Reading a nanobody interface on a DUF4440 protein

A phenylalanine on a loop, beside a helix rich in small residues, marks the binding site on this target, a DUF4440 domain-containing protein from Actinomycetota. Every structure and binding outcome described here comes from computation, with nothing measured.

Target sequence: MALIDDLLELERGFWASAGTTSYYETHMSDNGLCVFSFGHLDKEGTKAGVESAGPWTHFDFNDIQVHVLDDHAATISYRADADRDGKPYRAMVTSVYSRATGKWQLVVHQQTELAET

Starting nanobody: QVQLQESGGGLVQTGGSLRLSCKASGRTFKYLAAAWSRQAPGKQREFVASIGPGGIKIYYSGSVKGRFTVSRDNAKETVYLQMNDLKPEDSAVYYCAATSPFLFGRSNDDYQYWGRGTQVTVSS

Backbone model:
Amino acid sequence: MALIDDLLELERGFWASAGTTSYYETHMSDNGLCVFSFGHLDKEGTKAGVESAGPWTHFDFNDIQVHVLDDHAATISYRADADRDGKPYRAMVTSVYSRATGKWQLVVHQQTELAET
Amino acid sequence: QVQLQESGGGLVQTGGSLRLSCKASGRTFKYLAAAWSRQAPGKQREFVASIGPGGIKIYYSGSVKGRFTVSRDNAKETVYLQMNDLKPEDSAVYYCAATSPFLFGRSNDDYQYWGRGTQVTVSS
């Protein structure tokens, strides 16, 4: 599979796994960091937050781009258009992945929430 | 599981000030968003203010903006509501609430955990 397909599958997995923590245990680095408009969450904080927030009703990714940094590191960026219980959410997203350990793991994830137009 | 306990309510004169506290226990408070809402007799619960886990993202209702300040001290696992220039219309039971940092906003429906409340009475 192309690198973009691998990273996209991982990103869709993180979004599909909202409401649970097992995907984050496996695919997020132990020193991973998530950045949101409200601040930073480490791995434990991210797991706690997504578990309590519950699942997305719908999400979709657009404007997908991958940037290869080296043999062990890449980024994926996209616009997320999502809905949770009738409440829309839109953000520009960048995720940084590393496979230094032998598999791709999320190291940094940032969402820039988009304002309503 | 999170337990929330409000304190600091009481009787105060119009134009006065009061500071409410909400102590959290049972879970990692530093990862939660928190809020204050209030309910006067015979009325629906009204959102007052909310604050994200980092203390950066803050919302106020229009009726209290400029008079009330929400803040938090994560080391003490406590959220505060500083209420200045109090009016009789501010009289209510004030409730502390908490939720996931991904869910918090200006609606009471955004919040998963609620305290028992503390009475604030503003006299003429």
């Amino acid at each position: 599979m192309a690198l973009i397909d691998d990273l996209l599958e991982l990103e869709r997995g993180f979004w599909a796994s909202a409401g649970t923590t097992s995907y984050y245990e496996t695919h997020m680095s132990d020193n991973g960091l998530c950045v949101f408009s409200f601040g930073h969450l480490d791995k434990e904080g991210t797991k706690a937050g997504v578990e309590s927030a519950g699942p997305w009703t719908h999400f979709d990714f657009n404007d997908i781009q991958v940037h290869v940094l080296d043999d062990h590191a890449a980024t994926i960026s996209y616009r997320a258009d999502a809905d949770r219980d009738g409440k829309p959410y839109r953000a520009m997203v960048t995720s940084v992945y590393s496979r230094a350990t032998g598999k791709w793991q999320l190291v940094v994830h940032q969402q820039t929430e988009l304002a309503e137009t | 599981q999170v337990q929330l306990q409000e304190s600091g309510g009481g009787l105060v004169q119009t134009g006065g000030s009061l500071r409410l506290s909400c102590k959290a226990s049972g879970r990692t408070f530093k990862y939660l968003a928190a809020a204050w809402s209030r309910q006067a007799p015979g009325k629906q619960r009204e959102f007052v203010a909310s604050i994200g886990p980092g203390g950066i993202k803050i919302y106020y209702s229009g009726s209290v903006k400029g008079r009330f300040t929400v803040s938090r001290d994560n080391a003490k696992e406590t959220v505060y509501l500083q209420m200045n220039d109090l009016k009789p219309e501010d009289s209510a039971v004030y409730y502390c609430a908490a939720t996931s940092p991904f869910l918090f906003g200006r609606s009471n429906d955004d919040y998963q955990y609620w305290g028992r409340g503390t009475q604030v009475t503003v006299s003429s």

Residues are numbered sequentially along each chain, without an antibody numbering scheme. The loop residue is the target's Phe38, and its helix includes Glu44 through Ala53. The nanobody meets this surface with all three binding loops, CDR1, CDR2 and CDR3. Mutations are always in the nanobody, and each trial is compared with the baseline, the best design so far.

What does Leu32Phe + Asn108Thr do to the starting design? The modelled interface improves. In CDR1, Leu32 has no steady contact, whereas Phe32 rests against the target's Ala48 and Ser52, plausibly because its larger ring reaches the helix. Position 108 in CDR3 makes no lasting contact either way. The contacts point to Phe32, though the mutations are not tested apart, and both enter the baseline.

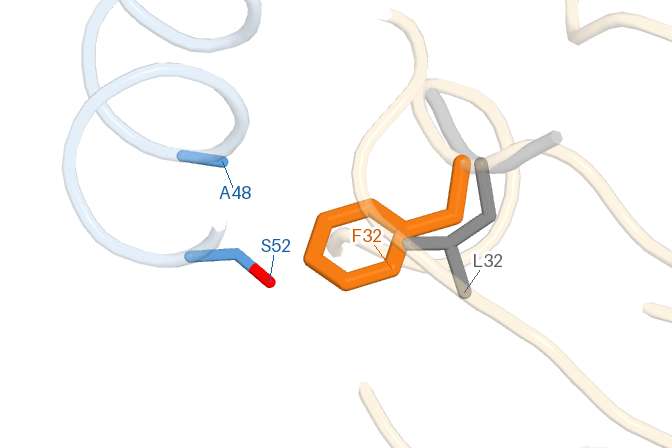
Leu32Phe beside Ala48 and Ser52, with the old side chain gray, the new one orange and target residues blue. Here and below, any dashes link polar atoms that lie close in one sampled model; the text counts only contacts that most of the models share.

How does Phe102Tyr fare in CDR3? It is predicted to be neutral. Both rings nestle among the target's Phe36, Phe38, Leu41, Gly49, Val50 and Ala53. This largely nonpolar patch seems to accept the added hydroxyl without rewarding it, so Phe102 stays.

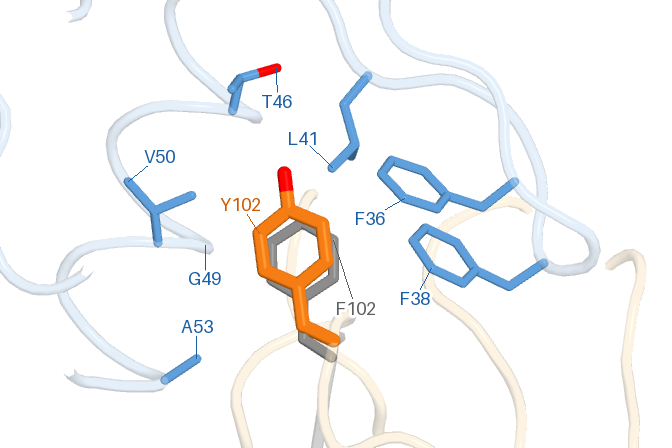
Phe102Tyr among the target's Phe36, Phe38, Leu41, Gly49, Val50 and Ala53.

What follows from Tyr31Arg + Gln112Tyr? Predicted binding is sharply reduced. Tyr31 in CDR1 lies along the target's Leu41, Asp42, Glu44 and Gly45, hydrogen bonding to both acids. Arg31 forms a salt bridge with Asp42 but gives up Leu41 and the hydrogen bond to Glu44. In CDR3, Tyr112 only grazes the helix where Gln112 hydrogen bonds to the target's Ser52, and Phe32 loses its packing too. The salt bridge apparently cannot offset these losses, and the pair is dropped.

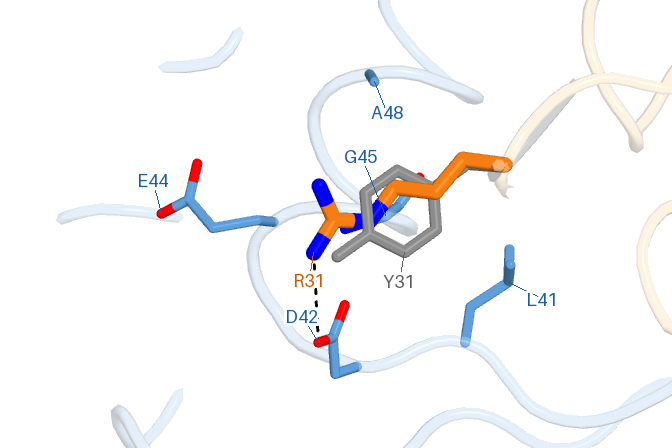
Tyr31Arg near the target's Leu41, Asp42, Glu44 and Gly45.

And Lys57Val, in CDR2? This is predicted to strengthen binding. Lys57 hydrogen bonds to the target's Ser37 and leans on Phe38. Valine keeps only the Phe38 contact, and the nanobody's Phe104 now packs against that ring as well. A compact nonpolar group may suit this aromatic neighbor better than a flexible, charged one. Val57 is carried forward.

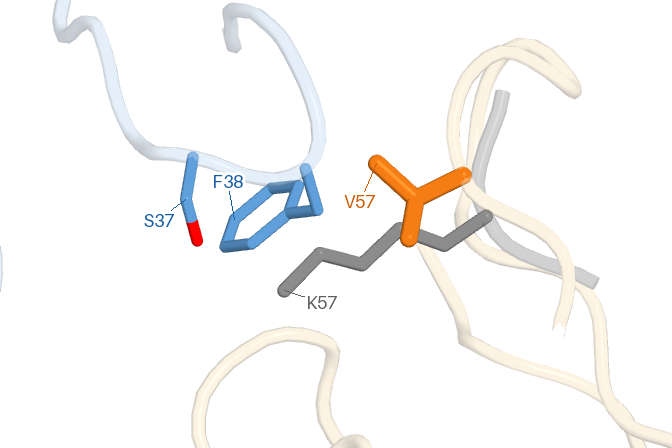
Lys57Val beside the target's Ser37 and Phe38.

What happens with Phe32Tyr + Ser100Ala? The modelled interface deteriorates badly. Tyr32 leaves the target's Ala48 and merely brushes Ser52. In CDR3, Ala100 lacks the hydroxyl with which serine can hydrogen bond to the backbone of the target's Gly49, and it also loses Ala53. Both mutations loosen contact with the helix, so either could be responsible. Neither is kept.

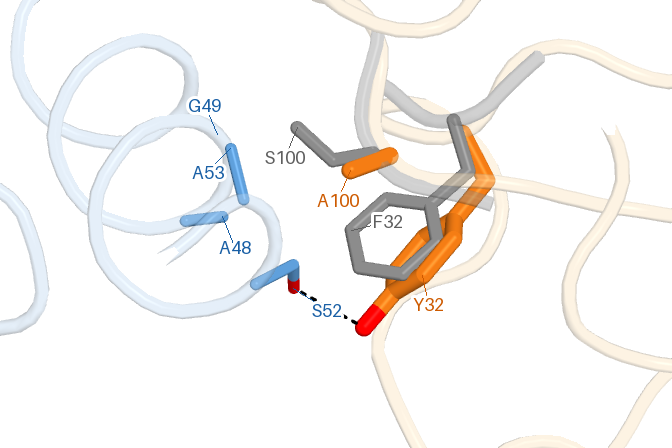
Ser100Ala and Phe32Tyr along the target's Ala48, Gly49, Ser52 and Ala53.

Where does Ile56Phe + Pro101Ser lead? To a large predicted loss. Ile56 in CDR2 only skims the target's Phe38 and Gly39, and Phe56 finds no steady partner. Pro101 in CDR3 touches the target's Phe38 and Gly49, while serine retains just Phe38. Several CDR1 contacts also vanish. Proline's rigid ring may help shape the loop, although this pair cannot establish that. The baseline stands.

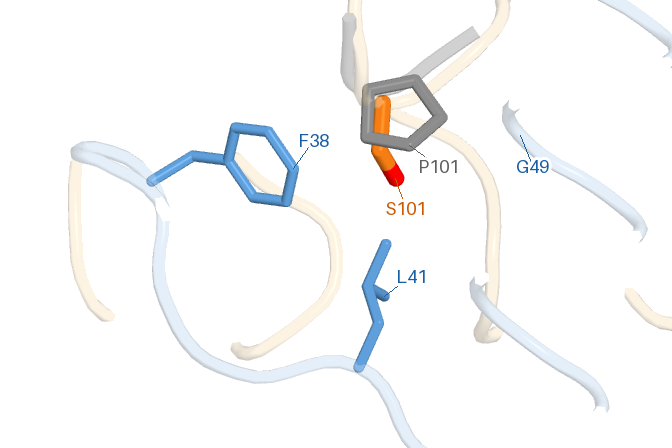
Pro101Ser near the target's Phe38, Leu41 and Gly49.

What is the effect of Phe32Leu + Asp110Ala? The combination is predicted to be strongly deleterious. Restoring leucine at 32 leaves only a glancing contact with the target's Ser52, while Ala110 in CDR3 removes the salt bridge to the target's Lys87. Tyr31 also loses its hold on Asp42. Lost packing and lost charge pairing may both contribute, and the mutations are discarded.

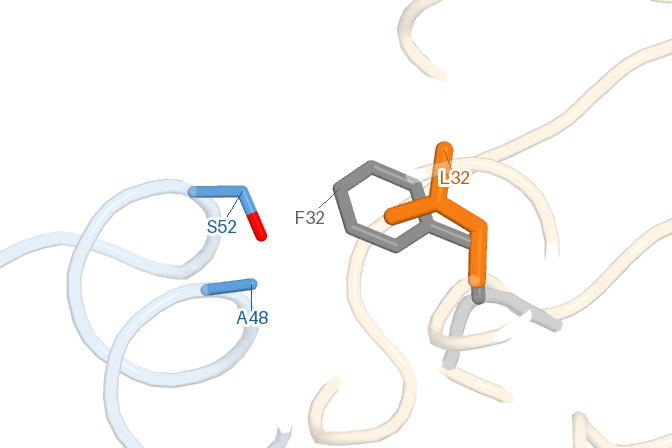
Phe32Leu beside the target's Ala48 and Ser52.

What about Val57Tyr + Pro101Gly? Predicted binding is greatly reduced. Both original residues pack against the target's Phe38, but the variant yields no reliable bound arrangement, so its contacts cannot explain the result. Extra bulk at 57 or a more flexible CDR3 are only possibilities. Valine and proline remain.

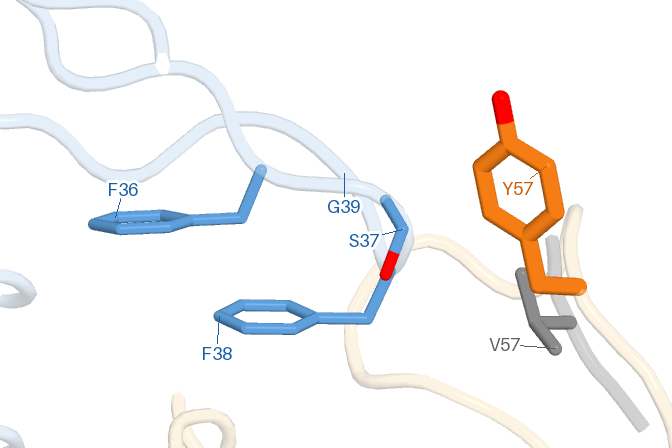
Val57Tyr near the target's Phe36, Ser37, Phe38 and Gly39.

How does the design respond to Ile56Gly + Phe104Gly? The modelled interface deteriorates. Gly56 gives up a faint contact, and Gly104 in CDR3 scarcely reaches the target's Phe38, where phenylalanine packs. Other contacts shift, with some gained but Tyr31 parting from the target's Asp42. Less cover for Phe38 is a plausible cause, as is added loop flexibility. The pair is set aside.

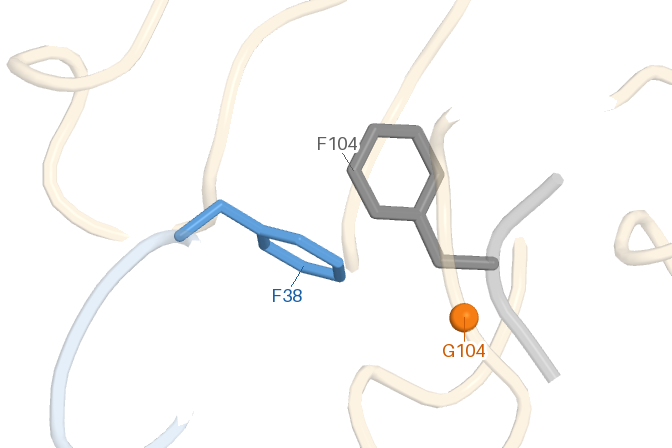
Phe104Gly next to the target's Phe38.

What does Tyr31Met do on its own? It is predicted to weaken binding severely. Methionine touches only the target's Gly45, losing the packing on Leu41, Asp42 and Glu44 and the hydrogen bond to Asp42. This single mutation suggests that the site rewards tyrosine's combination of a flat ring and a hydrogen bond donor, which neither methionine nor arginine reproduces. Tyr31 stays.

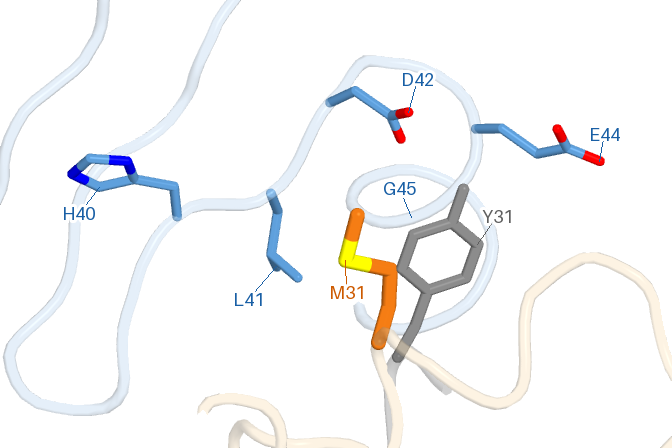
Tyr31Met beside the target's Leu41, Asp42, Glu44 and Gly45.

How does Tyr31Arg + Phe102His turn out? It brings a large predicted loss. No trustworthy pose emerges, so the new contacts are unknown. The pair removes Tyr31 and puts a smaller, more polar ring where Phe102 meets the nonpolar patch, but the histidine's share of the loss cannot be separated. Neither mutation is adopted.

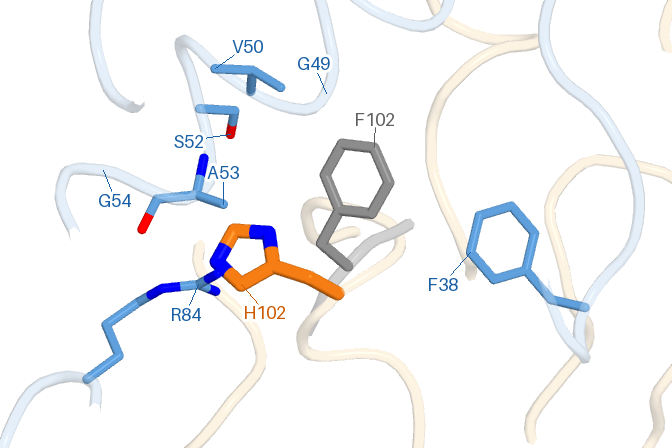
Phe102His, laid onto the baseline pose, near the target's Phe38, Gly49, Val50 and Ala53.

What comes of Ser107Asp in CDR3? Predicted binding is essentially unchanged. Ser107 has no steady partner, while aspartate forms a salt bridge with the target's Lys87. That lysine already pairs with the nanobody's Asp110 in the baseline, so a second acid may add little. Ser107 is retained.

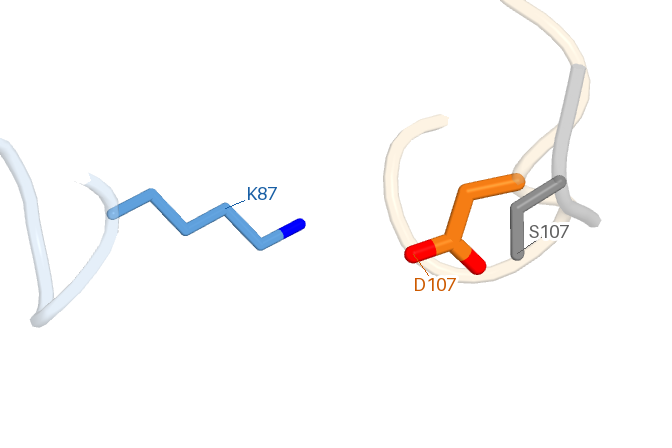
Ser107Asp beside the target's Lys87.

And Phe104Tyr + Asp110Phe? The modelled interface deteriorates markedly. Tyr104 no longer holds against the target's Phe38, and Phe110 lies against Lys87 without being able to pair with its charge. Both trials that remove Asp110 fare poorly, which suggests a role for the salt bridge, although each includes another mutation. The baseline is kept.

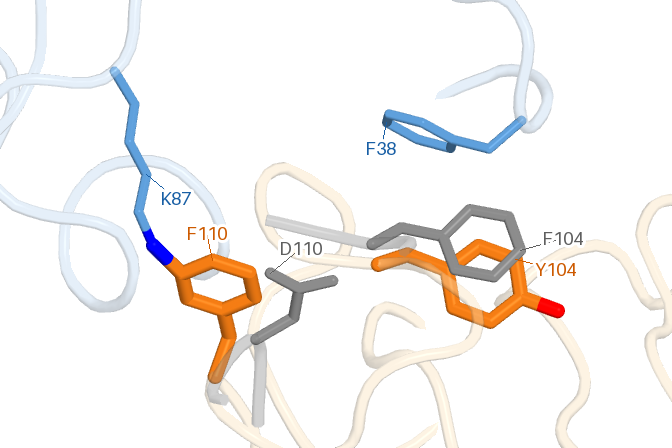
Asp110Phe and Phe104Tyr with the target's Lys87 and Phe38.

What does Leu103Pro do in CDR3? It is predicted to be highly deleterious. Leucine packs on the target's Ala53, whereas proline only grazes Arg84. The backbone of Phe102 gains a hydrogen bond to Arg84, but Pro101 loses the target's Gly49. Proline probably reshapes the loop as well as removing leucine's reach, and Leu103 stays.

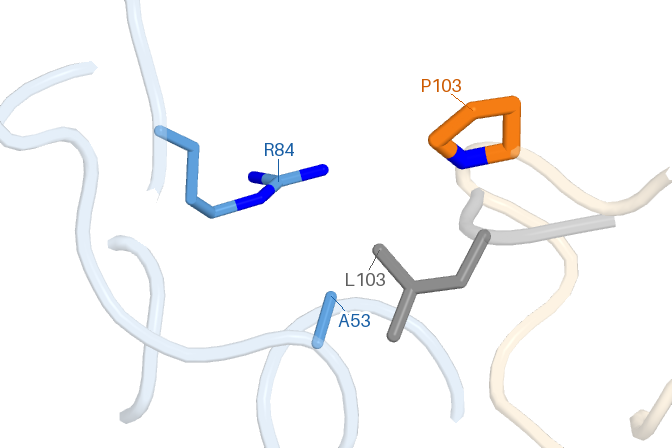
Leu103Pro near the target's Ala53 and Arg84.

How does Thr28Leu + Gln112Leu compare? The result is a predicted gain. In CDR1, position 28 trades packing on the target's Ala48 for Glu44. Leu112 packs on the target's Ser52 in place of glutamine's hydrogen bonds. Meanwhile, Tyr31 gains a hydrogen bond to Glu44 and Ser100 one to Ser52, though Tyr31 leaves Leu41 and Phe32 leaves Ala48. The leucines may help these neighbors settle, but neither can take sole credit. Both are kept.

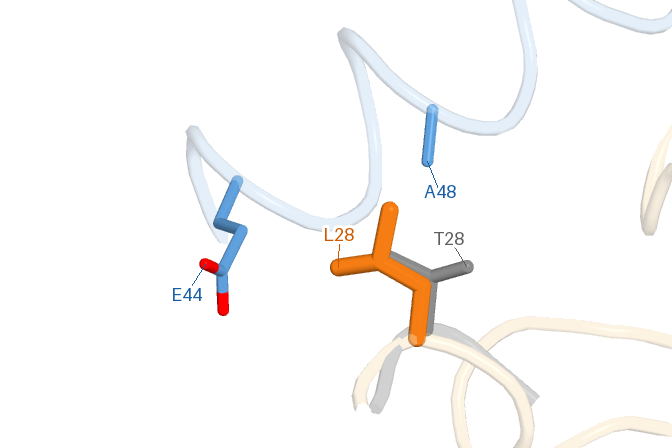
Thr28Leu beside the target's Glu44 and Ala48.

The best design overall therefore carries Thr28Leu + Leu32Phe + Lys57Val + Asn108Thr + Gln112Leu. Its modelled interface is confidently placed and much improved over the start.

Final nanobody: QVQLQESGGGLVQTGGSLRLSCKASGRLFKYFAAAWSRQAPGKQREFVASIGPGGIVIYYSGSVKGRFTVSRDNAKETVYLQMNDLKPEDSAVYYCAATSPFLFGRSTDDYLYWGRGTQVTVSS

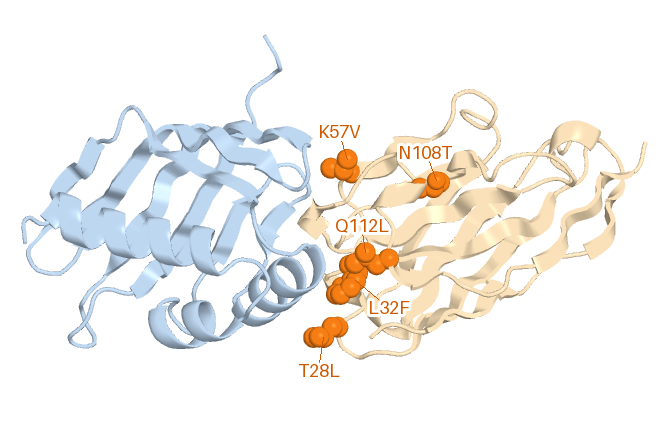
The final complex, with the target pale blue, the nanobody pale orange and side chains that differ from the start as orange spheres.

For this target, the predictions favor nonpolar cover around Phe38, supplied by the nanobody's Pro53, Val57, Pro101 and Phe104, with phenylalanine or tyrosine at 102 filling the adjoining patch. Along the target's helix, they favor Phe32 and Leu103 for packing and a small hydrogen bond donor at 100, with leucines at 28 and 112 supported as a pair. On the polar side, the nanobody's Tyr31 meets the target's Asp42 and Glu44, Arg27 pairs with Glu44, and Asp110 pairs with Lys87.

The clearest things to avoid are methionine at 31 and proline at 103. Paired mutations also caution against arginine at 31 and against replacing Phe32, Ser100, Pro101, Phe104 or Asp110. An added salt bridge brings no predicted gain in these trials, so the predictions favor keeping close packing over adding charge.